How does a binder grip a surface where oily side chains lie among arginines and lysines? Nonpolar groups favor burial, while charged groups are costly to take out of water unless they find partners. That is the problem posed by this site on an ArsR family transcriptional regulator from a Candidatus Aenigmatarchaeota archaeon.

The target, possibly one domain of the protein: MSWRLFVSDSDPYRKLLREYEVLVLDFFEDRRGVWVTARDVWEYVDERLGGETGFPRMVILSLLKRLVEAGIIENRKEERAGRVYSYYLMPRT

The starting binder, a nanobody: EVQLVESGGGLVQAGGSLRLFCAASGFTLSNSDVAWLRQAPGKRREWVALIFSDGDTDYADSVKDRFTISRDNAKNTVSLQMNSLKPEDTAIYFCARLDSNFDILWGQGTQVTVSS

Backbone model:
Amino acid sequence: MSWRLFVSDSDPYRKLLREYEVLVLDFFEDRRGVWVTARDVWEYVDERLGGETGFPRMVILSLLKRLVEAGIIENRKEERAGRVYSYYLMPRT
Amino acid sequence: EVQLVESGGGLVQAGGSLRLFCAASGFTLSNSDVAWLRQAPGKRREWVALIFSDGDTDYADSVKDRFTISRDNAKNTVSLQMNSLKPEDTAIYFCARLDSNFDILWGQGTQVTVSS
């Protein structure tokens, strides 16, 4: 909610930011109750926005962190084979 | 007035190390997410590493365990320690800052060339 206040239509980049926000939220709404990775989210957005540069990945990671801080999604870290993986969940309710 | 400046790039042999610096002037980096990205000739710009404002970090799989991103709030810089360099790491490296309003500021880039 609060992070939408920084998105403006006066700048082509800010229009793209709004599209990322919408796509990220749509991704989670369609997958409530399913644990997903940042890579799952990024691939969903990248496929729909025509293969943007690696710059959108930084934005996606920051958006996910903001959504966790706002309590909209949950974050869990798991370690497997010496690697740490982050998973995200939008609760069903 | 407000800018990011990368430094520390250069020519290095495979297996060597370099440390890149991203210095901010006109604003404070401590409350921003900062990333390193790179672009090799003929390739898309790709994400390399990210440090969040709270100090949490994340890395692309291709550089995990070889590169370390860190923040120095006293010097208002973010750095990228690059170890075990490979010819495939040859690229222009950019730093970028994402502030609390999701405004992005780019540096001009620094060239890293890894010879075999």
């Amino acid at each position: 909610m609060s992070w939408r206040l920084f998105v403006s239509d006066s700048d082509p980049y800010r229009k793209l930011l709004r599209e990322y926000e919408v796509l990220v939220l749509d991704f989670f709404e369609d997958r409530r109750g399913v644990w997903v990775t940042a890579r799952d989210v990024w691939e969903y957005v990248d496929e729909r926005l025509g293969g943007e540069t690696g710059f959108p990945r930084m934005v996606i990671l920051s958006l996910l962190k903001r959504l966790v801080e706002a309590g909209i999604i949950e974050n869990r870290k798991e370690e497997r084979a010496g690697r740490v993986y982050s998973y995200y969940l939008m609760p069903r309710t | 007035e407000v800018q990011l400046v990368e430094s520390g790039g250069g020519l290095v042999q495979a297996g060597g190390s370099l440390r890149l610096f991203c210095a901010a002037s006109g604003f404070t980096l401590s409350n921003s997410d900062v990333a390193w990205l790179r672009q090799a000739p003929g390739k898309r710009r790709e994400w390399v590493a990210l440090i969040f404002s709270d100090g949490d970090t994340d890395y692309a799989d291709s550089v995990k365990d070889r590169f370390t991103i860190s923040r120095d709030n006293a010097k208002n810089t973010v750095s990228l320690q690059m170890n075990s360099l490979k010819p495939e790491d040859t690229a222009i490296y950019f730093c970028a800052r994402l502030d609390s309003n999701f405004d992005i500021l780019w540096g001009q880039g620094t060239q890293v060339t890894v010879s075999s």

All structures here are models, so every effect on binding is a prediction rather than a measurement. Numbering runs sequentially along each chain, and CDR1, CDR2 and CDR3 are the nanobody's binding loops. Each mutant is built on and compared with the best design so far, called the reference. The first reference is the starting binder, which cannot be placed reliably on the target, so its residues have no dependable contacts.

What happens if the binder's Phe52, in CDR2, changes to the larger Trp?

Result: The change is predicted to weaken binding. Neither design docks convincingly, so the comparison is uncertain and offers no structural explanation.

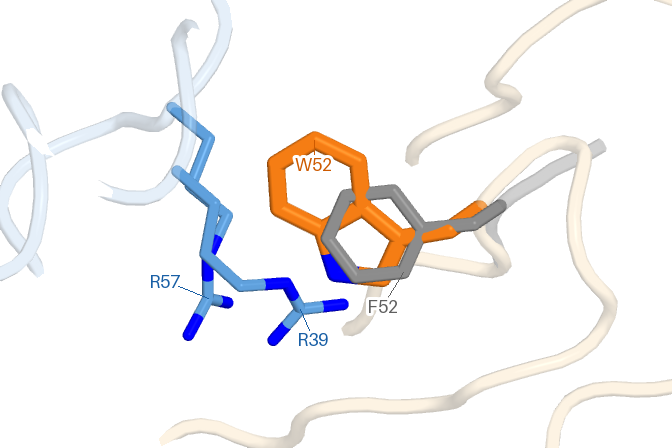
Phe52 to Trp near target Arg39 and Arg57, with the old binder laid onto the new pose, the old side chain gray, the new one orange and target residues blue. These views use one predicted model apiece and draw its polar contacts as dashes; the text goes by what most predictions agree on, which may be fewer bonds.

What about adding nonpolar bulk to the binder, with Leu50 to Phe in CDR2 and Ala96 to Ile in CDR3?

Result: The pair is computed to be unfavorable, tentatively, since the binder's placement remains unresolved.

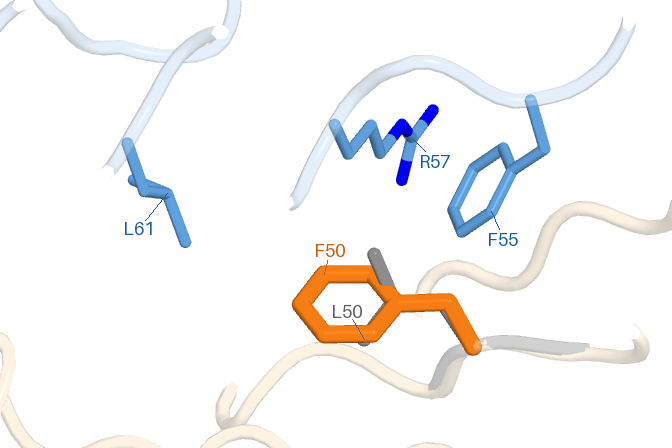
Leu50 to Phe near target Phe55, Arg57 and Leu61, with the old binder laid onto the new pose.

How does the binder respond to Phe52 to Tyr, combined with Leu98 to Trp and Ile104 to Ala in CDR3?

Result: Affinity is expected to fall. With no trustworthy pose, none of the three changes can be singled out.

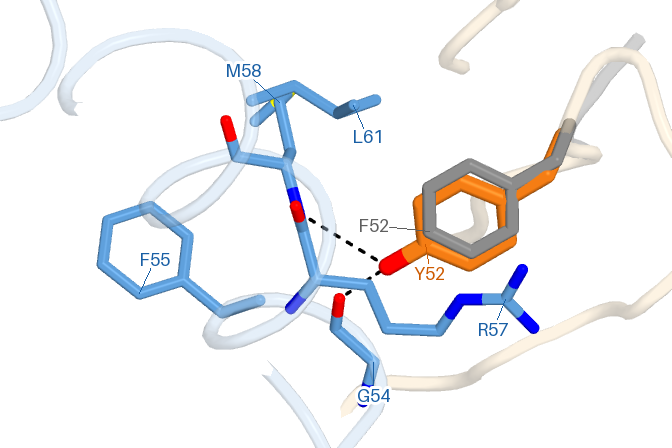
Phe52 to Tyr near target Phe55, Met58 and Leu61, with the old binder laid onto the new pose.

Suppose the binder trades an aromatic ring in CDR2 for rings in CDR3. What follows from Phe52 to Ser, Ser100 to Tyr and Asp103 to Trp?

Result: Weaker binding is predicted, again without a dependable geometry to explain it.

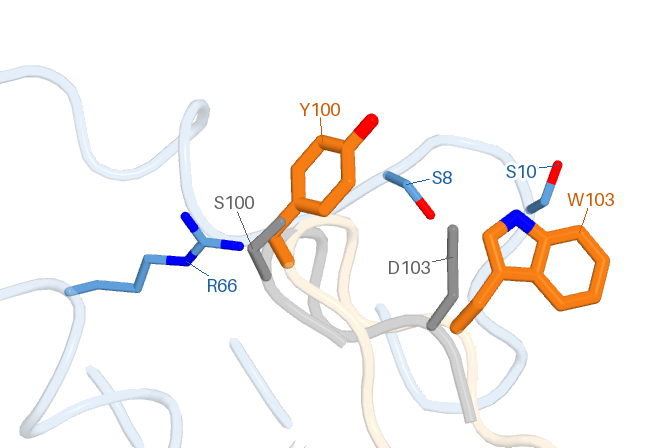
Asp103 to Trp and Ser100 to Tyr near target Ser8, Ser10 and Arg66, with the old binder laid onto the new pose.

What if the binder's CDR3 becomes more acidic, through Ala96 to Leu, Ser100 to Asp and Asp103 to Glu?

Result: This set is computed to be unfavorable. Although acids can pair with the site's positive charges, no clear docking emerges, and the verdict is uncertain.

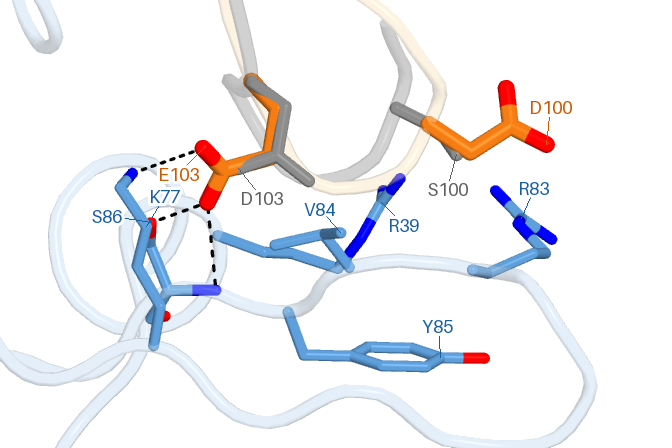
Asp103 to Glu and Ser100 to Asp near target Arg39, Lys77 and Arg83, with the old binder laid onto the new pose.

How do Leu98 to Phe and Ser100 to Asn, both in the binder's CDR3, fare?

Result: They are expected to reduce affinity, though the pose is too doubtful to say why.

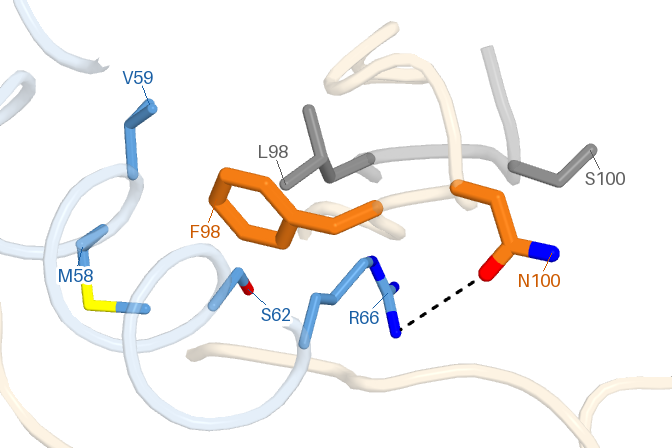
Leu98 to Phe and Ser100 to Asn near target Met58, Val59, Ser62 and Arg66.

And if Leu98 to Phe comes instead with Phe102 to Ile in the binder's CDR3 and Asp56 to Leu in its CDR2?

Result: The combination is predicted to weaken binding, with the same uncertainty about where the binder sits.

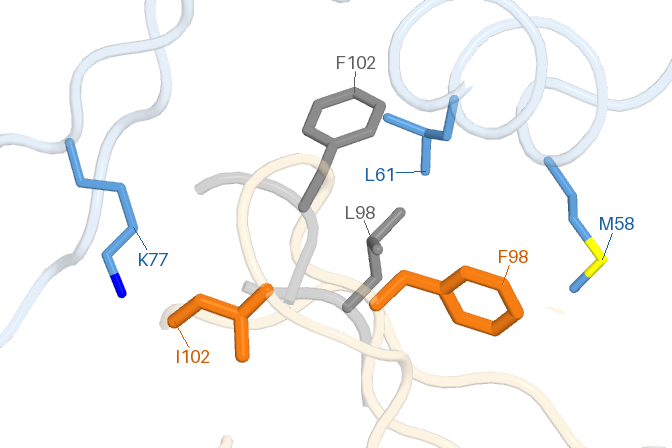
Phe102 to Ile and Leu98 to Phe near target Met58, Leu61 and Lys77, with the old binder laid onto the new pose.

What comes of lengthening one binder acid, Asp58 to Glu in CDR2, and neutralizing another, Asp103 to Asn in CDR3?

Result: The pair is predicted to strengthen binding, and this mutant becomes the reference. A credible pose appears, in which binder Glu58 forms a salt bridge with target Lys77 and a hydrogen bond to target Ser86, both on strands. Binder Asn103 hydrogen-bonds to target Arg14. Glutamate's extra reach may help, but the two changes share the credit.

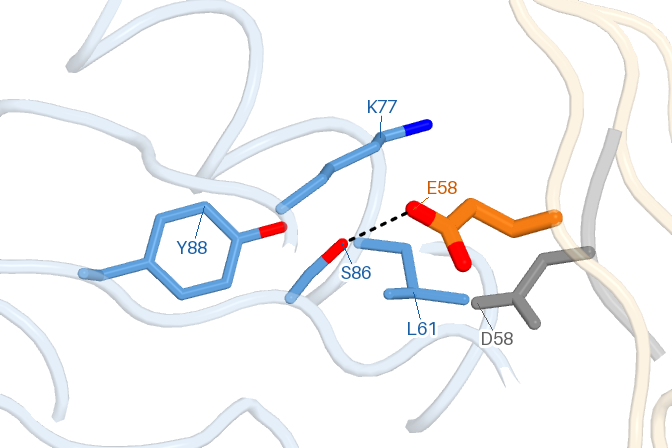
Asp58 to Glu beside target Leu61, Lys77, Ser86 and Tyr88.

Binder Phe52 now rests against Leu61 and Lys65 on a target helix. What does Phe52 to Asp do?

Result: A large loss of affinity is expected, and the pose becomes unreliable. An acid could in principle pair with the lysine, but it probably cannot replace a ring covering the leucine and the lysine's hydrocarbon stem.

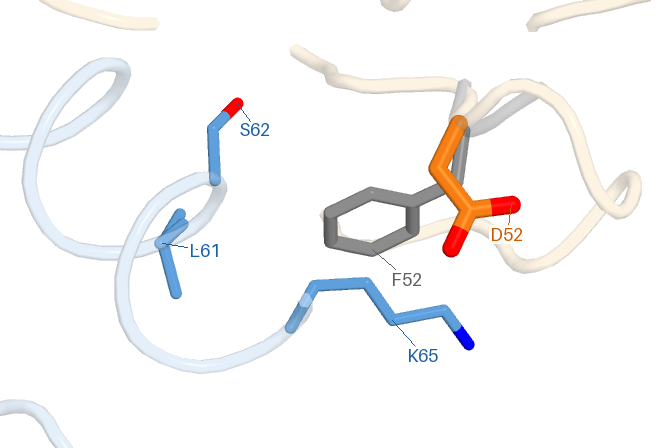
Phe52 to Asp near target Leu61, Ser62 and Lys65, with the mutant laid onto the earlier pose.

In the binder's CDR3, Asp99 only grazes target Arg66, while Asn103 hydrogen-bonds to target Arg14. What about Asp99 to Pro with Asn103 to Phe?

Result: The pair is computed to be strongly unfavorable, leaving no settled pose. Phenylalanine cannot make that side-chain hydrogen bond, and proline may distort the loop; either could be responsible.

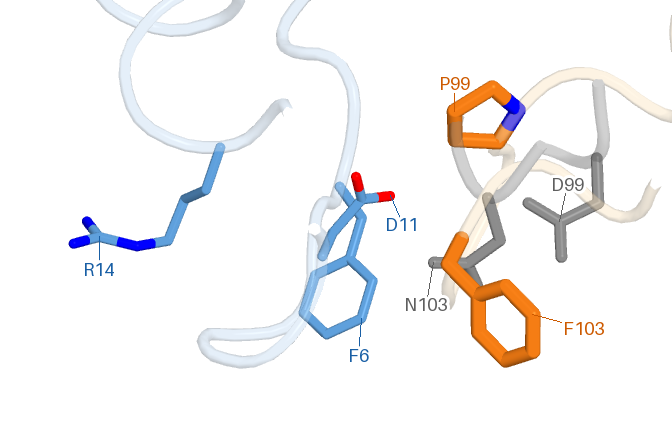
Asn103 to Phe and Asp99 to Pro near target Phe6, Asp11 and Arg14.

Binder Asp33, in CDR1, hydrogen-bonds to target Ser62 and forms a salt bridge with target Arg66. What is the effect of Asp33 to Gly?

Result: Binding is predicted to weaken sharply, and convincing docking is lost. Glycine has no side chain to offer either partner, suggesting that this acid anchors the binder to the helix.

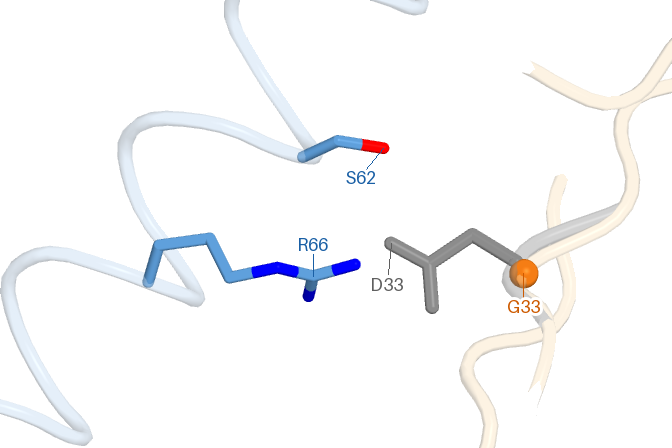
Asp33 to Gly near target Ser62 and Arg66, with the mutant laid onto the earlier pose.

Binder Phe52 covers target Leu61 and Lys65, and binder Asp56 forms salt bridges with target Lys65 and Lys77. How do Phe52 to Leu and Asp56 to Glu compare?

Result: Together they are expected to reduce affinity greatly, and the placement turns uncertain. Each keeps its chemical class, so shape or reach may matter, but this mutant cannot separate them.

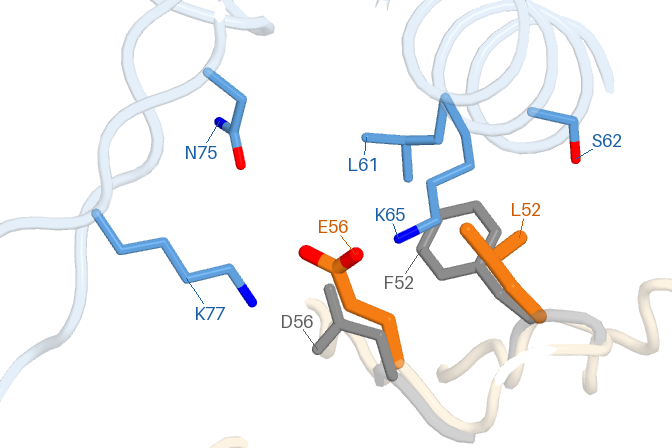
Asp56 to Glu and Phe52 to Leu near target Leu61, Lys65 and Lys77, with the mutant laid onto the earlier pose.

Binder Ser32 in CDR1 and Ser53 in CDR2 have no lasting target contacts, and Asn101 in CDR3 just brushes target Val7. What follows from Ser32 to Asp, Ser53 to Asp and Asn101 to Ser?

Result: The trio is predicted to strengthen binding greatly and becomes the reference. Binder Asp53 forms a salt bridge with target Arg66, despite the like charge of target Glu69 nearby. Binder Ser101 hydrogen-bonds through its backbone to target Arg14, while Asp32 finds no steady partner. In the binder's framework, Asp65 gains a salt bridge with target Arg83. Better charge matching is a plausible cause, though no change is isolated.

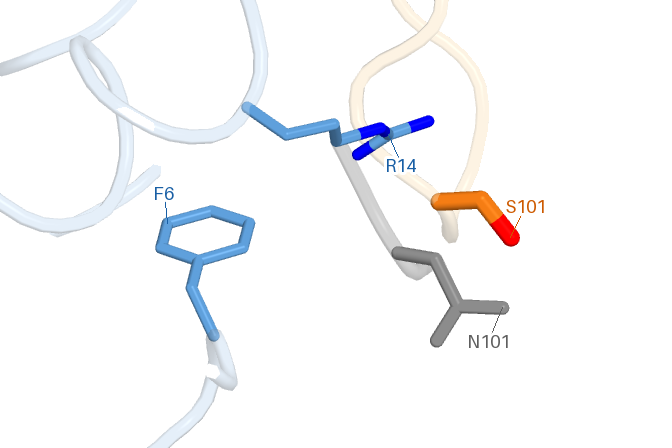
Asn101 to Ser beside target Phe6 and Arg14.

Binder Phe52 still lies against target Leu61 and Lys65. What does Phe52 to Leu do alone?

Result: It is computed to be highly unfavorable, with no reliable pose. Being nonpolar is apparently insufficient here; phenylalanine's particular size and flat shape probably matter.

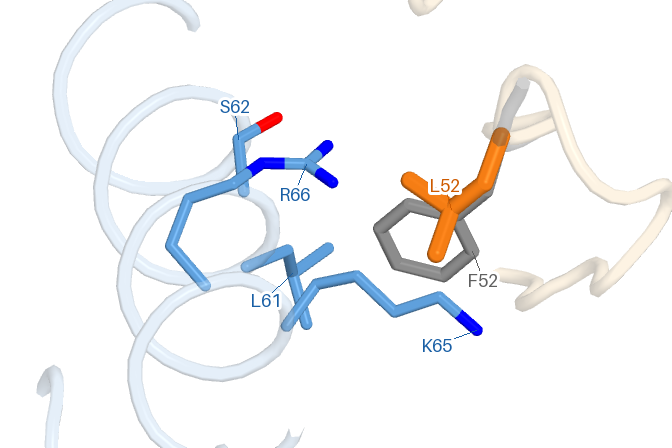
Phe52 to Leu near target Leu61, Lys65 and Arg66, with the mutant laid onto the earlier pose.

Binder Ile104, in CDR3, nestles against target Tyr13 and Phe55. What happens with Ile104 to Pro?

Result: The change is expected to enhance affinity, making this mutant the reference. Proline keeps the same aromatic partners, so local contacts do not explain the gain. Elsewhere, binder Trp47 meets target Trp42, binder Leu50 meets target Met58, and the backbone of binder Arg45 hydrogen-bonds to target Thr53. A stiffer loop may seat the whole binder better.

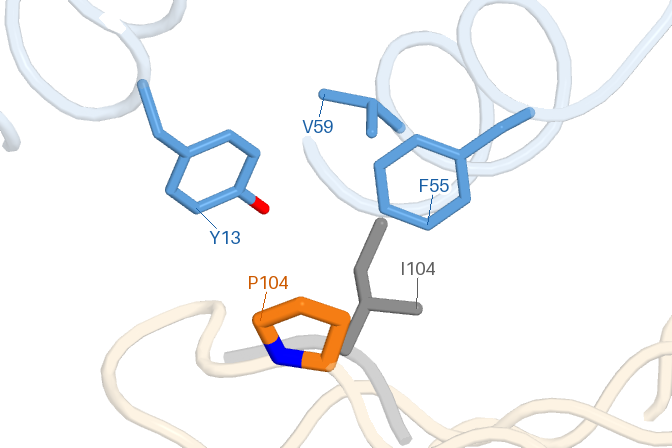
Ile104 to Pro beside target Tyr13, Phe55 and Val59.

Binder Leu98 sits against target Phe55, Met58 and Val59. What does Leu98 to Gln, similar in size but polar, bring?

Result: Much weaker binding is predicted. Binder Gln98 keeps target Met58 and Val59 and adds a hydrogen bond to target Ser62, but loses target Phe55. Binder Ala96 also loses touch with target Met58. The new bond probably cannot repay the lost packing and the burial of an amide.

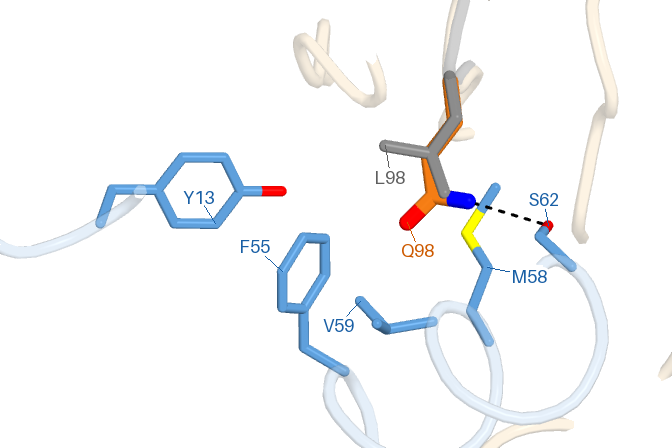
Leu98 to Gln among target Phe55, Met58, Val59 and Ser62.

The best design overall carries Ser32 to Asp, Ser53 to Asp, Asp58 to Glu, Asn101 to Ser, Asp103 to Asn and Ile104 to Pro. It docks confidently and is predicted to bind far more strongly than the start.

Its sequence: EVQLVESGGGLVQAGGSLRLFCAASGFTLSNDDVAWLRQAPGKRREWVALIFDDGDTEYADSVKDRFTISRDNAKNTVSLQMNSLKPEDTAIYFCARLDSSFNPLWGQGTQVTVSS

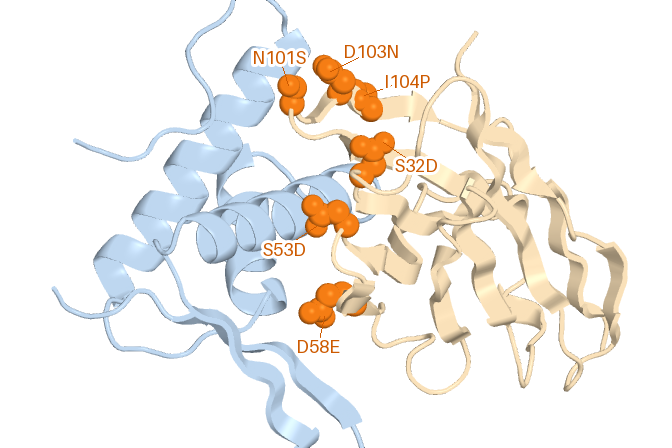
The final complex, with the target pale blue, the binder pale orange and side chains that differ from the start as orange spheres.

What, then, does this target want? The predictions favor a nonpolar core: binder Leu98 and Pro104 around target Phe55, and binder Phe52 over target Leu61 and Lys65. Binder Phe102, never changed alone, fills a pocket that includes target Phe6, Leu17, Val59 and Leu63, while framework Leu37, Trp47 and Trp106 extend the packing.

Around that core, the models favor well-placed acids: binder Asp33 and Asp53 at target Arg66, and binder Asp56 and Glu58 at target Lys77. Binder Asn103 and the backbone of Ser101 hydrogen-bond to target Arg14. The predictions argue against stripping the acid from binder position 33, exchanging the ring at 52 for leucine or aspartate, and making 98 polar, even when that buys a hydrogen bond.